Fitting an antibody to a DUF2188 domain

The target is a DUF2188 domain-containing protein from Bacillaceae: MKQYVFSFQTDQGKTVVWEEAILASGMMEAFSKAQRLLIKYKQEKGVPVRIRYKGVRYRHTDIA

The starting binder is an antibody Fv: VH: QVQLQQSGPRLVRPSQTLSLTCAISGDSITNEFYLWSWIRQSPSRGLEWLGRTNAGDPPDNEYAVSVKSRITVNPDTSRNQFTLQLNSVTPEDTALYYCARVDFIYFDFALDYWGQGTLVTVSS VL: QSALTQPASVSGSPGQSITISCTGTSSDIGDYSYVTWYQQHPDKAPKVLLYYDSDRASGVSSRFSGSKSGNTASLTISGLQAEDQADYHCSSTTDNFYVVFGGGTKLTVL

Predicted starting complex, target first:
């Protein structure tokens, strides 16, 4: 499994940017999980949230 | 400069397999920020997305419901190309076929580079 | 049948503005789905005009703008020019990341 990294940003009021690393066995699984997080954050924050895919993150054990 | 170059036969008989190849230059098929797609266009149906591959290990392929039982998209990382195979064709599969690169960084899955198009006629 | 609804044709005079609509269900066009607009001249492959509802592709004139409200996306072309005469397609990504297209709109510049 790989860590797929996404950034989230709010565009109303104060601008806040944060990242989530999603553990998944494939890209579409990761994107589906990220889409669900996006919906959750929009509901929790009550403001628009923008998402961006940042790529795969590898740990040292994953490289070796 | 990214370019997609298509090749394959333009005439296919009913019940046979339509096979097309898309060769990529200026980018790698294994680039993690892109997917690789096939699309067709006809006067009656307009643009129709057929399927895509990410050329991953394992590959993560998705196909349109309308062709899912008959389609295969195969990456070939050693040749930096990908193919379309569409089995059991009928005259309704006559269309202008395109390959395209998919940019999905913002979840819009935009088709930012297209091949030149191949008009495939399915006829006896 | 196209998943997204576009008008079959629109027309305008040089210098005027026109708007092309693209409407889908909430699963096809909504808060978490993003619309791409393509321009297609005769005998050419489509090319991207706008990403992410409103972001212009490299080299695309600021005369092209996009917006989205509810389940409808809009492409606006201001200062119409003869070379804007083309087919325009919208696309969106479904909840399952399938790409769907509108039926296309033929723009005539009179």
């Amino acid at each position: 499994m790989k860590q797929y990294v996404f950034s989230f940003q709010t565009d109303q009021g104060k601008t806040v940017v944060w990242e989530e690393a999603i553990l998944a066995s494939g890209m579409m699984e990761a994107f589906s999980k990220a889409q669900r997080l996006l919906i959750k954050y929009k509901q929790e924050k009550g403001v628009p949230v923008r998402i961006r895919y940042k790529g795969v993150r590898y740990r040292h054990t994953d490289i070796a | 400069q990214v370019q997609l170059q298509q090749s394959g036969p333009r005439l296919v008989r009913p019940s046979q397999t339509l096979s097309l190849t898309c060769a990529i230059s200026g980018d790698s098929i294994t680039n993690e920020f892109y997917l690789w797609s096939w699309i067709r266009q006809s006067p009656s149906r307009g643009l129709e997305w057929l399927g895509r591959t990410n050329a991953g290990d394992p590959p993560d392929n998705e196909y349109a419901v309308s062709v899912k039982s008959r389609i295969t998209v195969n990456p070939d990382t050693s040749r930096n190309q990908f193919t379309l195979q569409l089995n059991s064709v009928t005259p309704e599969d006559t269309a202008l076929y395109y390959c395209a690169r998919v940019d999905f960084i913002y979840f819009d899955f935009a088709l930012d580079y297209w091949g030149q198009g191949t008009l495939v006629t399915v006829s006896s | 049948q196209s998943a997204l609804t576009q008008p079959a044709s629109v027309s305008g005079s040089p210098g005027q503005s026109i708007t092309i609509s693209c409407t889908g269900t909430s699963s096809d066009i909504g808060d978490y789905s993003y619309v791409t607009w393509y321009q297609q001249h005769p005998d050419k492959a489509p090319k991207v005009l706008l990403y992410y509802d409103s972001d212009r592709a490299s080299g695309v004139s600021s005369r092209f703008s996009g917006s989205k409200s509810g389940n409808t996306a809009s492409l606006t072309i201001s200062g119409l020019q003869a070379e804007d005469q083309a087919d325009y397609h919208c696309s969106s990504t479904t909840d399952n990341f399938y790409v769907v297209f509108g039926g296309g709109t033929k723009l005539t510049v009179l």

HC and LC mark the antibody's heavy and light chains, each numbered sequentially, and residues without either label belong to the target. Every structure and binding outcome here comes from computation, not measurement. Each design makes swaps in the parent, the best design so far.

The site has a helical side, including Met27, Met28, Phe31, Gln35, Ile39 and Lys42, and a strand side, including Phe6 and Ile51 through Val56. At the start, CDR-H3 spans both: HC Phe104, HC Phe107 and HC Phe109 gather around Phe31, while HC Ile105 and HC Tyr106 lie against Arg52. HC Asp60 sits by Met27 and Met28. LC Phe97 and LC Tyr32 rest along the helix, and CDR-L2 meets Arg50.

We begin with LC Phe97Gln, which gives a predicted loss. In the parent, this CDR-L3 ring lies across Met28, Phe31, Ser32 and Gln35. The variant cannot be placed reliably on the target, so its contacts are unknown. A polar amide is plausibly a poor substitute for a broad ring on this partly hydrophobic patch.

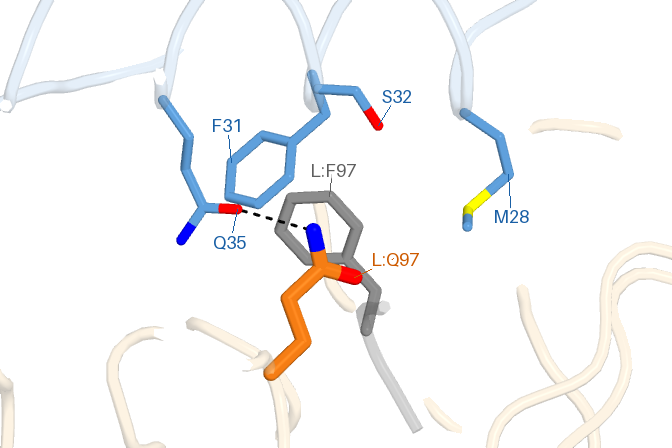
LC Phe97Gln with target Met28, Phe31, Ser32 and Gln35, showing the old side chain in gray, the new one in orange and target residues in blue. Here and below, any dashes link polar atoms that lie close in one sampled model; some don't hold up in repeat predictions, and the text doesn't count them.

Pairing HC Phe109Ile with LC Phe97Asn also reduces predicted binding. Both original rings cover Met28 and Phe31, and again no trustworthy pose emerges. Removing aromatic cover from that shared patch is a likely cause, though the two swaps cannot be separated.

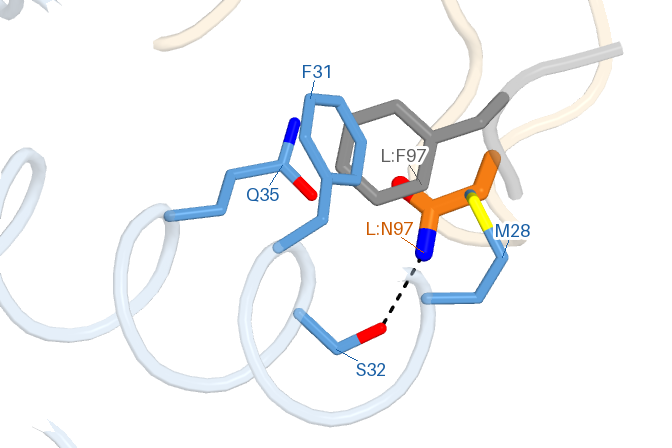
LC Phe97Asn with target Met28, Phe31, Ser32 and Gln35.

HC Ile105Gln brings a predicted gain. The isoleucine leans on Arg52 while its backbone hydrogen-bonds to the backbone of Tyr53. Glutamine keeps that bond and gives up the packing, so the contacts alone do not explain the gain. A neutral amide may suit the polar edge of a strand. This design becomes the parent.

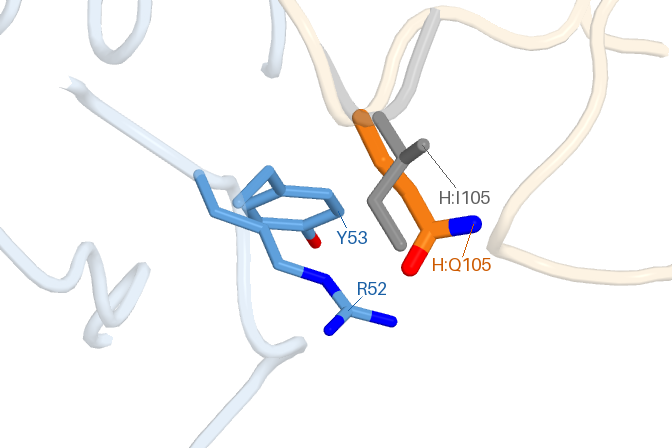
HC Ile105Gln beside target Arg52 and Tyr53.

With HC Phe107Leu, predicted binding is essentially unchanged. Phenylalanine reaches between helix and strands to Phe6, Phe31, Gln35 and Ile51, and the smaller leucine keeps all but Phe6. New hydrogen bonds, from the LC Tyr32 backbone to Gln35 and from LC Tyr34 to Lys42, may compensate in this background. The parent keeps phenylalanine.

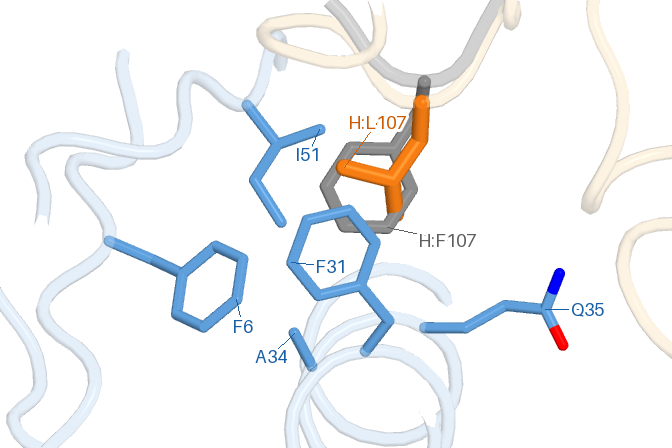
HC Phe107Leu among target Phe6, Phe31, Ala34, Gln35 and Ile51.

HC Tyr106Lys likewise leaves predicted binding about level. A ring resting on Arg52 gives way to a positive charge near that arginine, which would ordinarily be unfavorable. Lysine's flexibility may soften the repulsion, and HC Gln105 gains a hydrogen bond to the Tyr53 backbone. The swap is not kept.

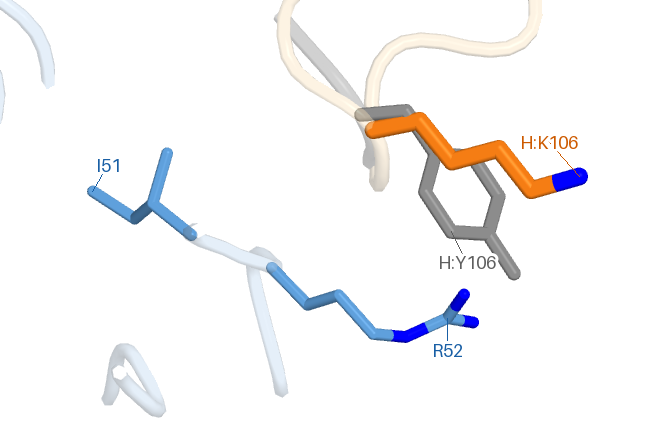
HC Tyr106Lys beside target Ile51 and Arg52.

Together, HC Gln105Glu and LC Asp31Glu are predicted to destabilize the complex. HC Glu105 holds the backbone bond to Tyr53 and lies against Arg52. In CDR-L1, however, LC Glu31 only grazes Lys42, where the aspartate made a backbone hydrogen bond, and LC Phe97 slips off Met28. Either swap could be responsible.

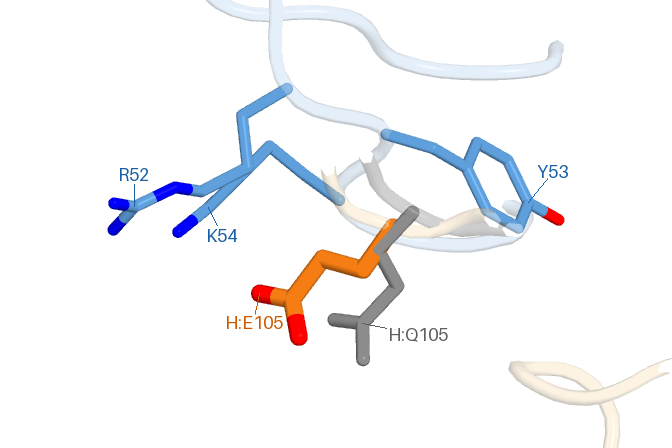
HC Gln105Glu with target Arg52, Tyr53 and Lys54.

HC Phe109Tyr produces a large predicted loss. Phenylalanine sits against Phe31, whereas tyrosine hardly reaches it, and the bond from the LC Asp31 backbone to Lys42 also disappears. The only chemical addition is a hydroxyl, which suggests that this spot lacks the room or the hydrogen-bonding partner that a hydroxyl needs.

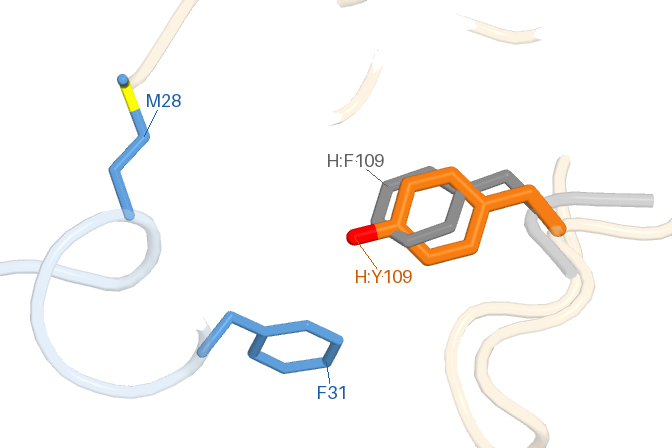
HC Phe109Tyr near target Met28 and Phe31.

The design with HC Arg52Tyr and HC Phe109Met has reduced predicted binding. HC position 52, in CDR-H2, only brushes Met28 with either side chain. HC Met109 loses the ring's contact with Phe31 and finds no lasting replacement. That is the likelier cause, since a flexible chain may not fill the place of a flat ring, but the swaps are not isolated.

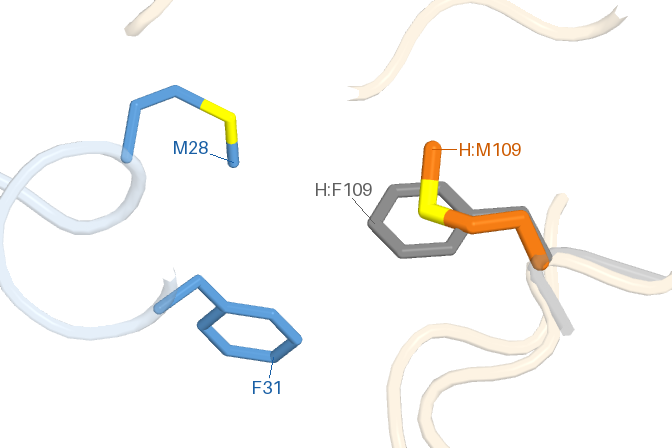
HC Phe109Met with target Met28 and Phe31.

On its own, HC Gln105Glu gives a predicted loss. Glutamate retains the backbone bond to Tyr53 and adds both packing and a salt bridge with Arg52, so the contacts do not account for the result. Perhaps stripping water from the carboxylate costs more than the ion pair returns. A salt bridge in a model does not guarantee a gain.

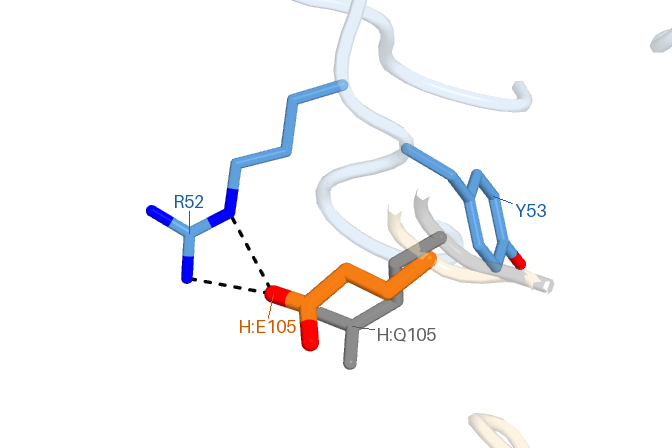
HC Gln105Glu beside target Arg52 and Tyr53.

Combining HC Glu32Asp, HC Gln105Ile and LC Tyr32Glu sharply reduces predicted binding. In the parent, HC Glu32 skims Met27, Tyr53, Gly55 and Val56, HC Gln105 bonds to Tyr53, and LC Tyr32 covers Ile39. The variant has no dependable pose. Undoing the earlier gain at HC 105 and putting a charge beside hydrophobic Ile39 may both contribute.

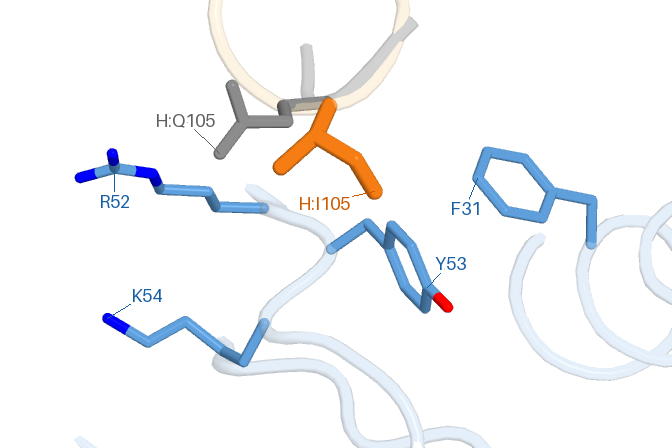
HC Gln105Ile, with the variant laid onto the earlier design's pose, near target Phe31, Arg52, Tyr53 and Lys54.

HC Asp60Glu is predicted to stabilize the complex. This CDR-H2 aspartate touches Met28 and hydrogen-bonds to its backbone. Glutamate, one methylene longer, lies against Gly26 and Met27 and bonds to the backbones of both Met27 and Met28. The first turn of a helix exposes amide NH groups, and the extra reach probably helps the carboxylate cap them. Elsewhere, LC Tyr32 gains contact with Lys42, while HC Phe107 leaves Gln35 and LC Tyr34 loses a bond to the Val49 backbone. The swap joins HC Gln105 in the parent.

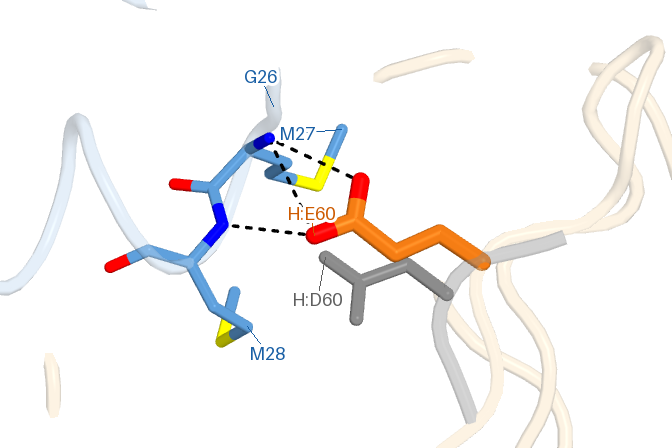
HC Asp60Glu at target Gly26, Met27 and Met28.

HC Glu32Ile, LC Tyr32Leu and LC Tyr52Asp together cause a large predicted loss. HC Ile32 cannot make the side-chain bond that glutamate now offers the Val56 backbone. LC Leu32 touches Gln35 and Ile39 but misses Lys42, and LC Asp52 scarcely meets Arg50, where the tyrosine rested. HC Phe33 also leaves Gly55, and LC Asp31 loses its bond to Lys42. The damage is too scattered to assign to one swap.

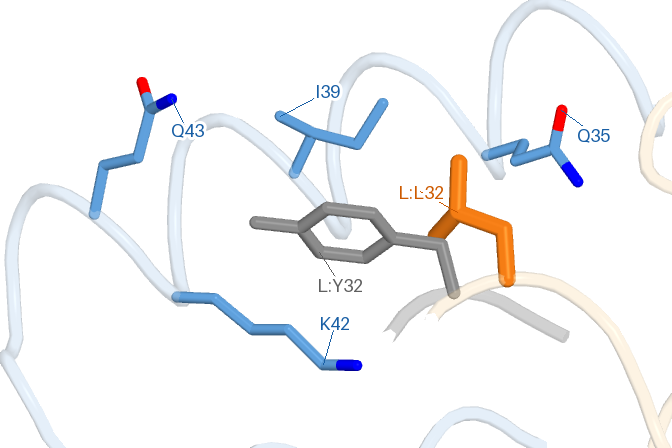
LC Tyr32Leu with target Gln35, Ile39, Lys42 and Gln43.

With LC Asp55Glu and LC Thr94Asp, predicted binding is improved. LC position 55 forms a salt bridge with Arg50 before and after, and LC position 94, in CDR-L3, makes no consistent target contact in either form. The contacts leave the gain unexplained, although better bridge geometry or added negative charge facing a basic site could help. Both swaps are carried forward.

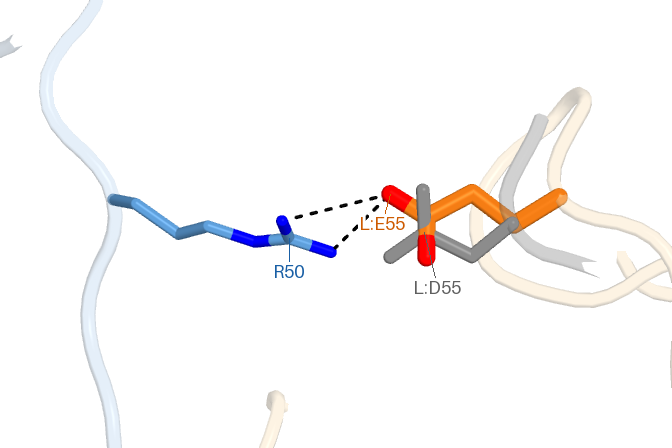
LC Asp55Glu beside target Arg50.

LC Tyr32Glu with LC Phe97Ser is predicted to destabilize the complex greatly. LC Glu32 keeps Ile39 and the backbone bond to Gln35 but loses Lys42, despite their opposite charges. LC Ser97 retains only Phe31 from the ring's wide footprint. HC Glu60 and HC Phe107 gain contacts, while HC Gln105 and HC Tyr106 lose hydrogen bonds and HC Phe109 leaves Met28. The helix appears to favor broad rings over these smaller polar groups.

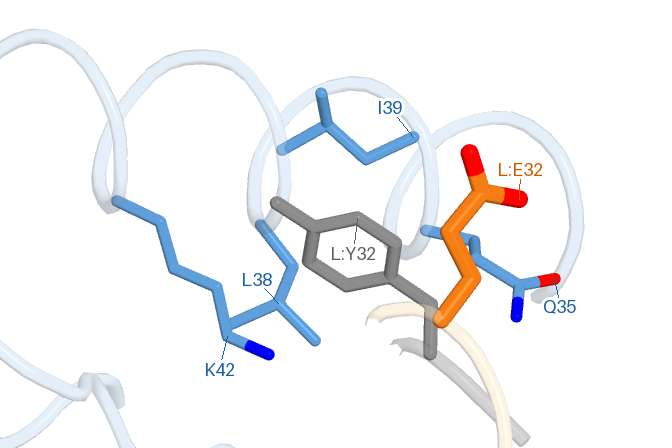
LC Tyr32Glu along target Gln35, Leu38, Ile39 and Lys42.

Making HC Gln105Leu and HC Phe107Leu together leads to a predicted loss. In this parent, HC Gln105 bonds to the Tyr53 backbone through both main chain and side chain, and leucine can keep only the main-chain bond. HC Leu107 falls short of Phe6. HC Tyr106 loses its hydrogen bond to Arg52, and new contacts from that tyrosine to Arg50 and from HC Asn54 to Met27 apparently do not make up the difference.

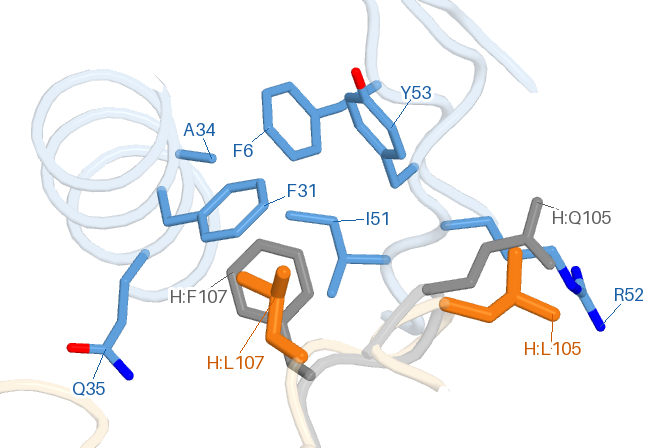
HC Phe107Leu and HC Gln105Leu with target Phe6, Phe31, Ile51, Arg52 and Tyr53.

With LC Asp31Gly and LC Tyr52Trp, predicted binding is reduced. Glycine gives up the aspartate's faint contact with Lys42, while tryptophan rests on Arg50 as tyrosine does. Hydrogen bonds disappear between the HC Gln105 side chain and Tyr53, and between the LC Tyr32 backbone and Gln35. Glycine may loosen CDR-L1, or the bulkier ring may shift the fit.

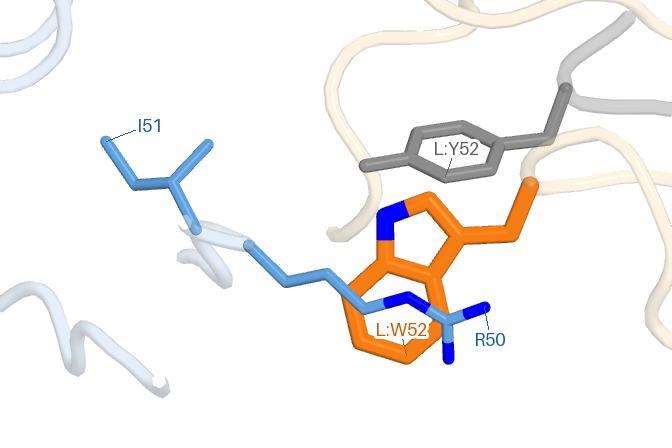
LC Tyr52Trp beside target Arg50 and Ile51.

HC Phe107Leu alone, tried on the current parent, reduces predicted binding. Leucine now touches only Phe31, losing Ile51 as well as Phe6, and HC Gln105 drops its side-chain bond to Tyr53. HC Leu35 and HC Asn54 pick up Met27. The same swap was neutral earlier, when it kept Ile51, so the cost of a smaller side chain seems to depend on its surroundings.

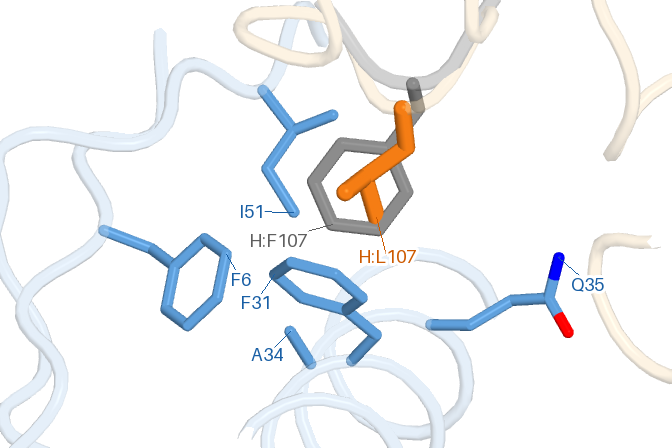
HC Phe107Leu among target Phe6, Phe31, Ala34, Gln35 and Ile51.

HC Tyr106Phe, LC Tyr32Phe and LC Tyr52His together give a predicted gain. HC Phe106 stays against Arg52 without the tyrosine's hydrogen bond. LC Phe32 keeps Ile39, Lys42 and the backbone bond to Gln35, and adds Leu38. LC His52 no longer holds Arg50. Fuller hydrophobic cover of the helix is a plausible cause, but no single swap can be credited. All three are kept.

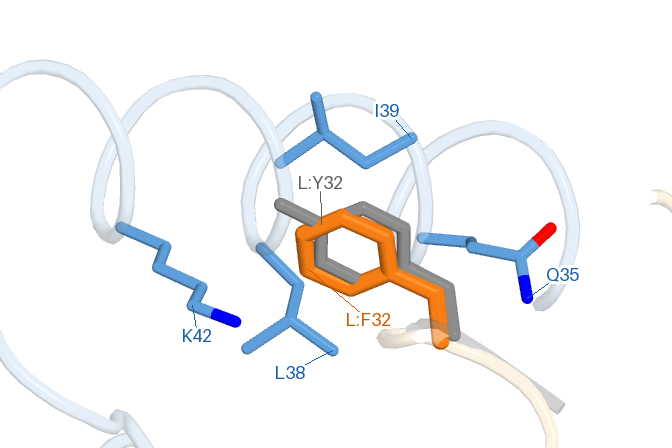
LC Tyr32Phe along target Gln35, Leu38, Ile39 and Lys42.

This design is the best overall, with a confidently modelled interface and a large predicted gain over the start: VH: QVQLQQSGPRLVRPSQTLSLTCAISGDSITNEFYLWSWIRQSPSRGLEWLGRTNAGDPPENEYAVSVKSRITVNPDTSRNQFTLQLNSVTPEDTALYYCARVDFQFFDFALDYWGQGTLVTVSS VL: QSALTQPASVSGSPGQSITISCTGTSSDIGDFSYVTWYQQHPDKAPKVLLYHDSERASGVSSRFSGSKSGNTASLTISGLQAEDQADYHCSSTDDNFYVVFGGGTKLTVL

It carries HC Asp60Glu, HC Ile105Gln, HC Tyr106Phe, LC Tyr32Phe, LC Tyr52His, LC Asp55Glu and LC Thr94Asp.

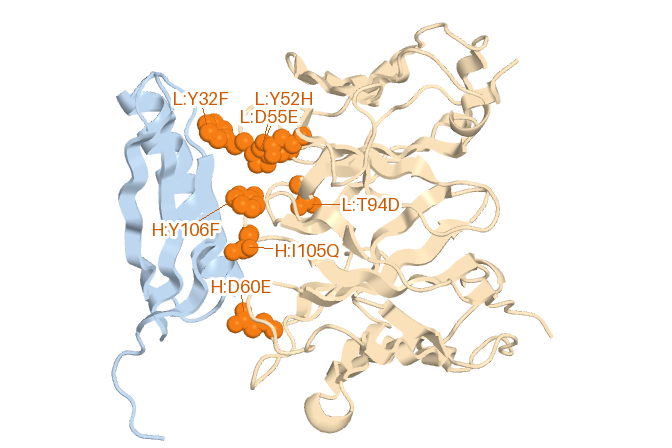
The final complex, with the target in pale blue, the binder in pale orange and side chains that differ from the start as orange spheres.

The predictions favor an aromatic cluster around Phe31: phenylalanine at HC 107, HC 109 and LC 97, alongside the untested HC Phe104. Another ring at LC 32 covers the helix near Ile39. Around this core, they favor polar groups that meet the target's backbone, with glutamate at HC 60 for the start of the helix and neutral glutamine at HC 105 for Tyr53. HC Glu32 and HC Phe33 line the strand, though neither is tested alone, and HC 106 appears more tolerant. The predictions argue against smaller polar residues at LC 97, a hydroxyl at HC 109, shrinking HC 107, and an acid at HC 105, even when it pairs with Arg52.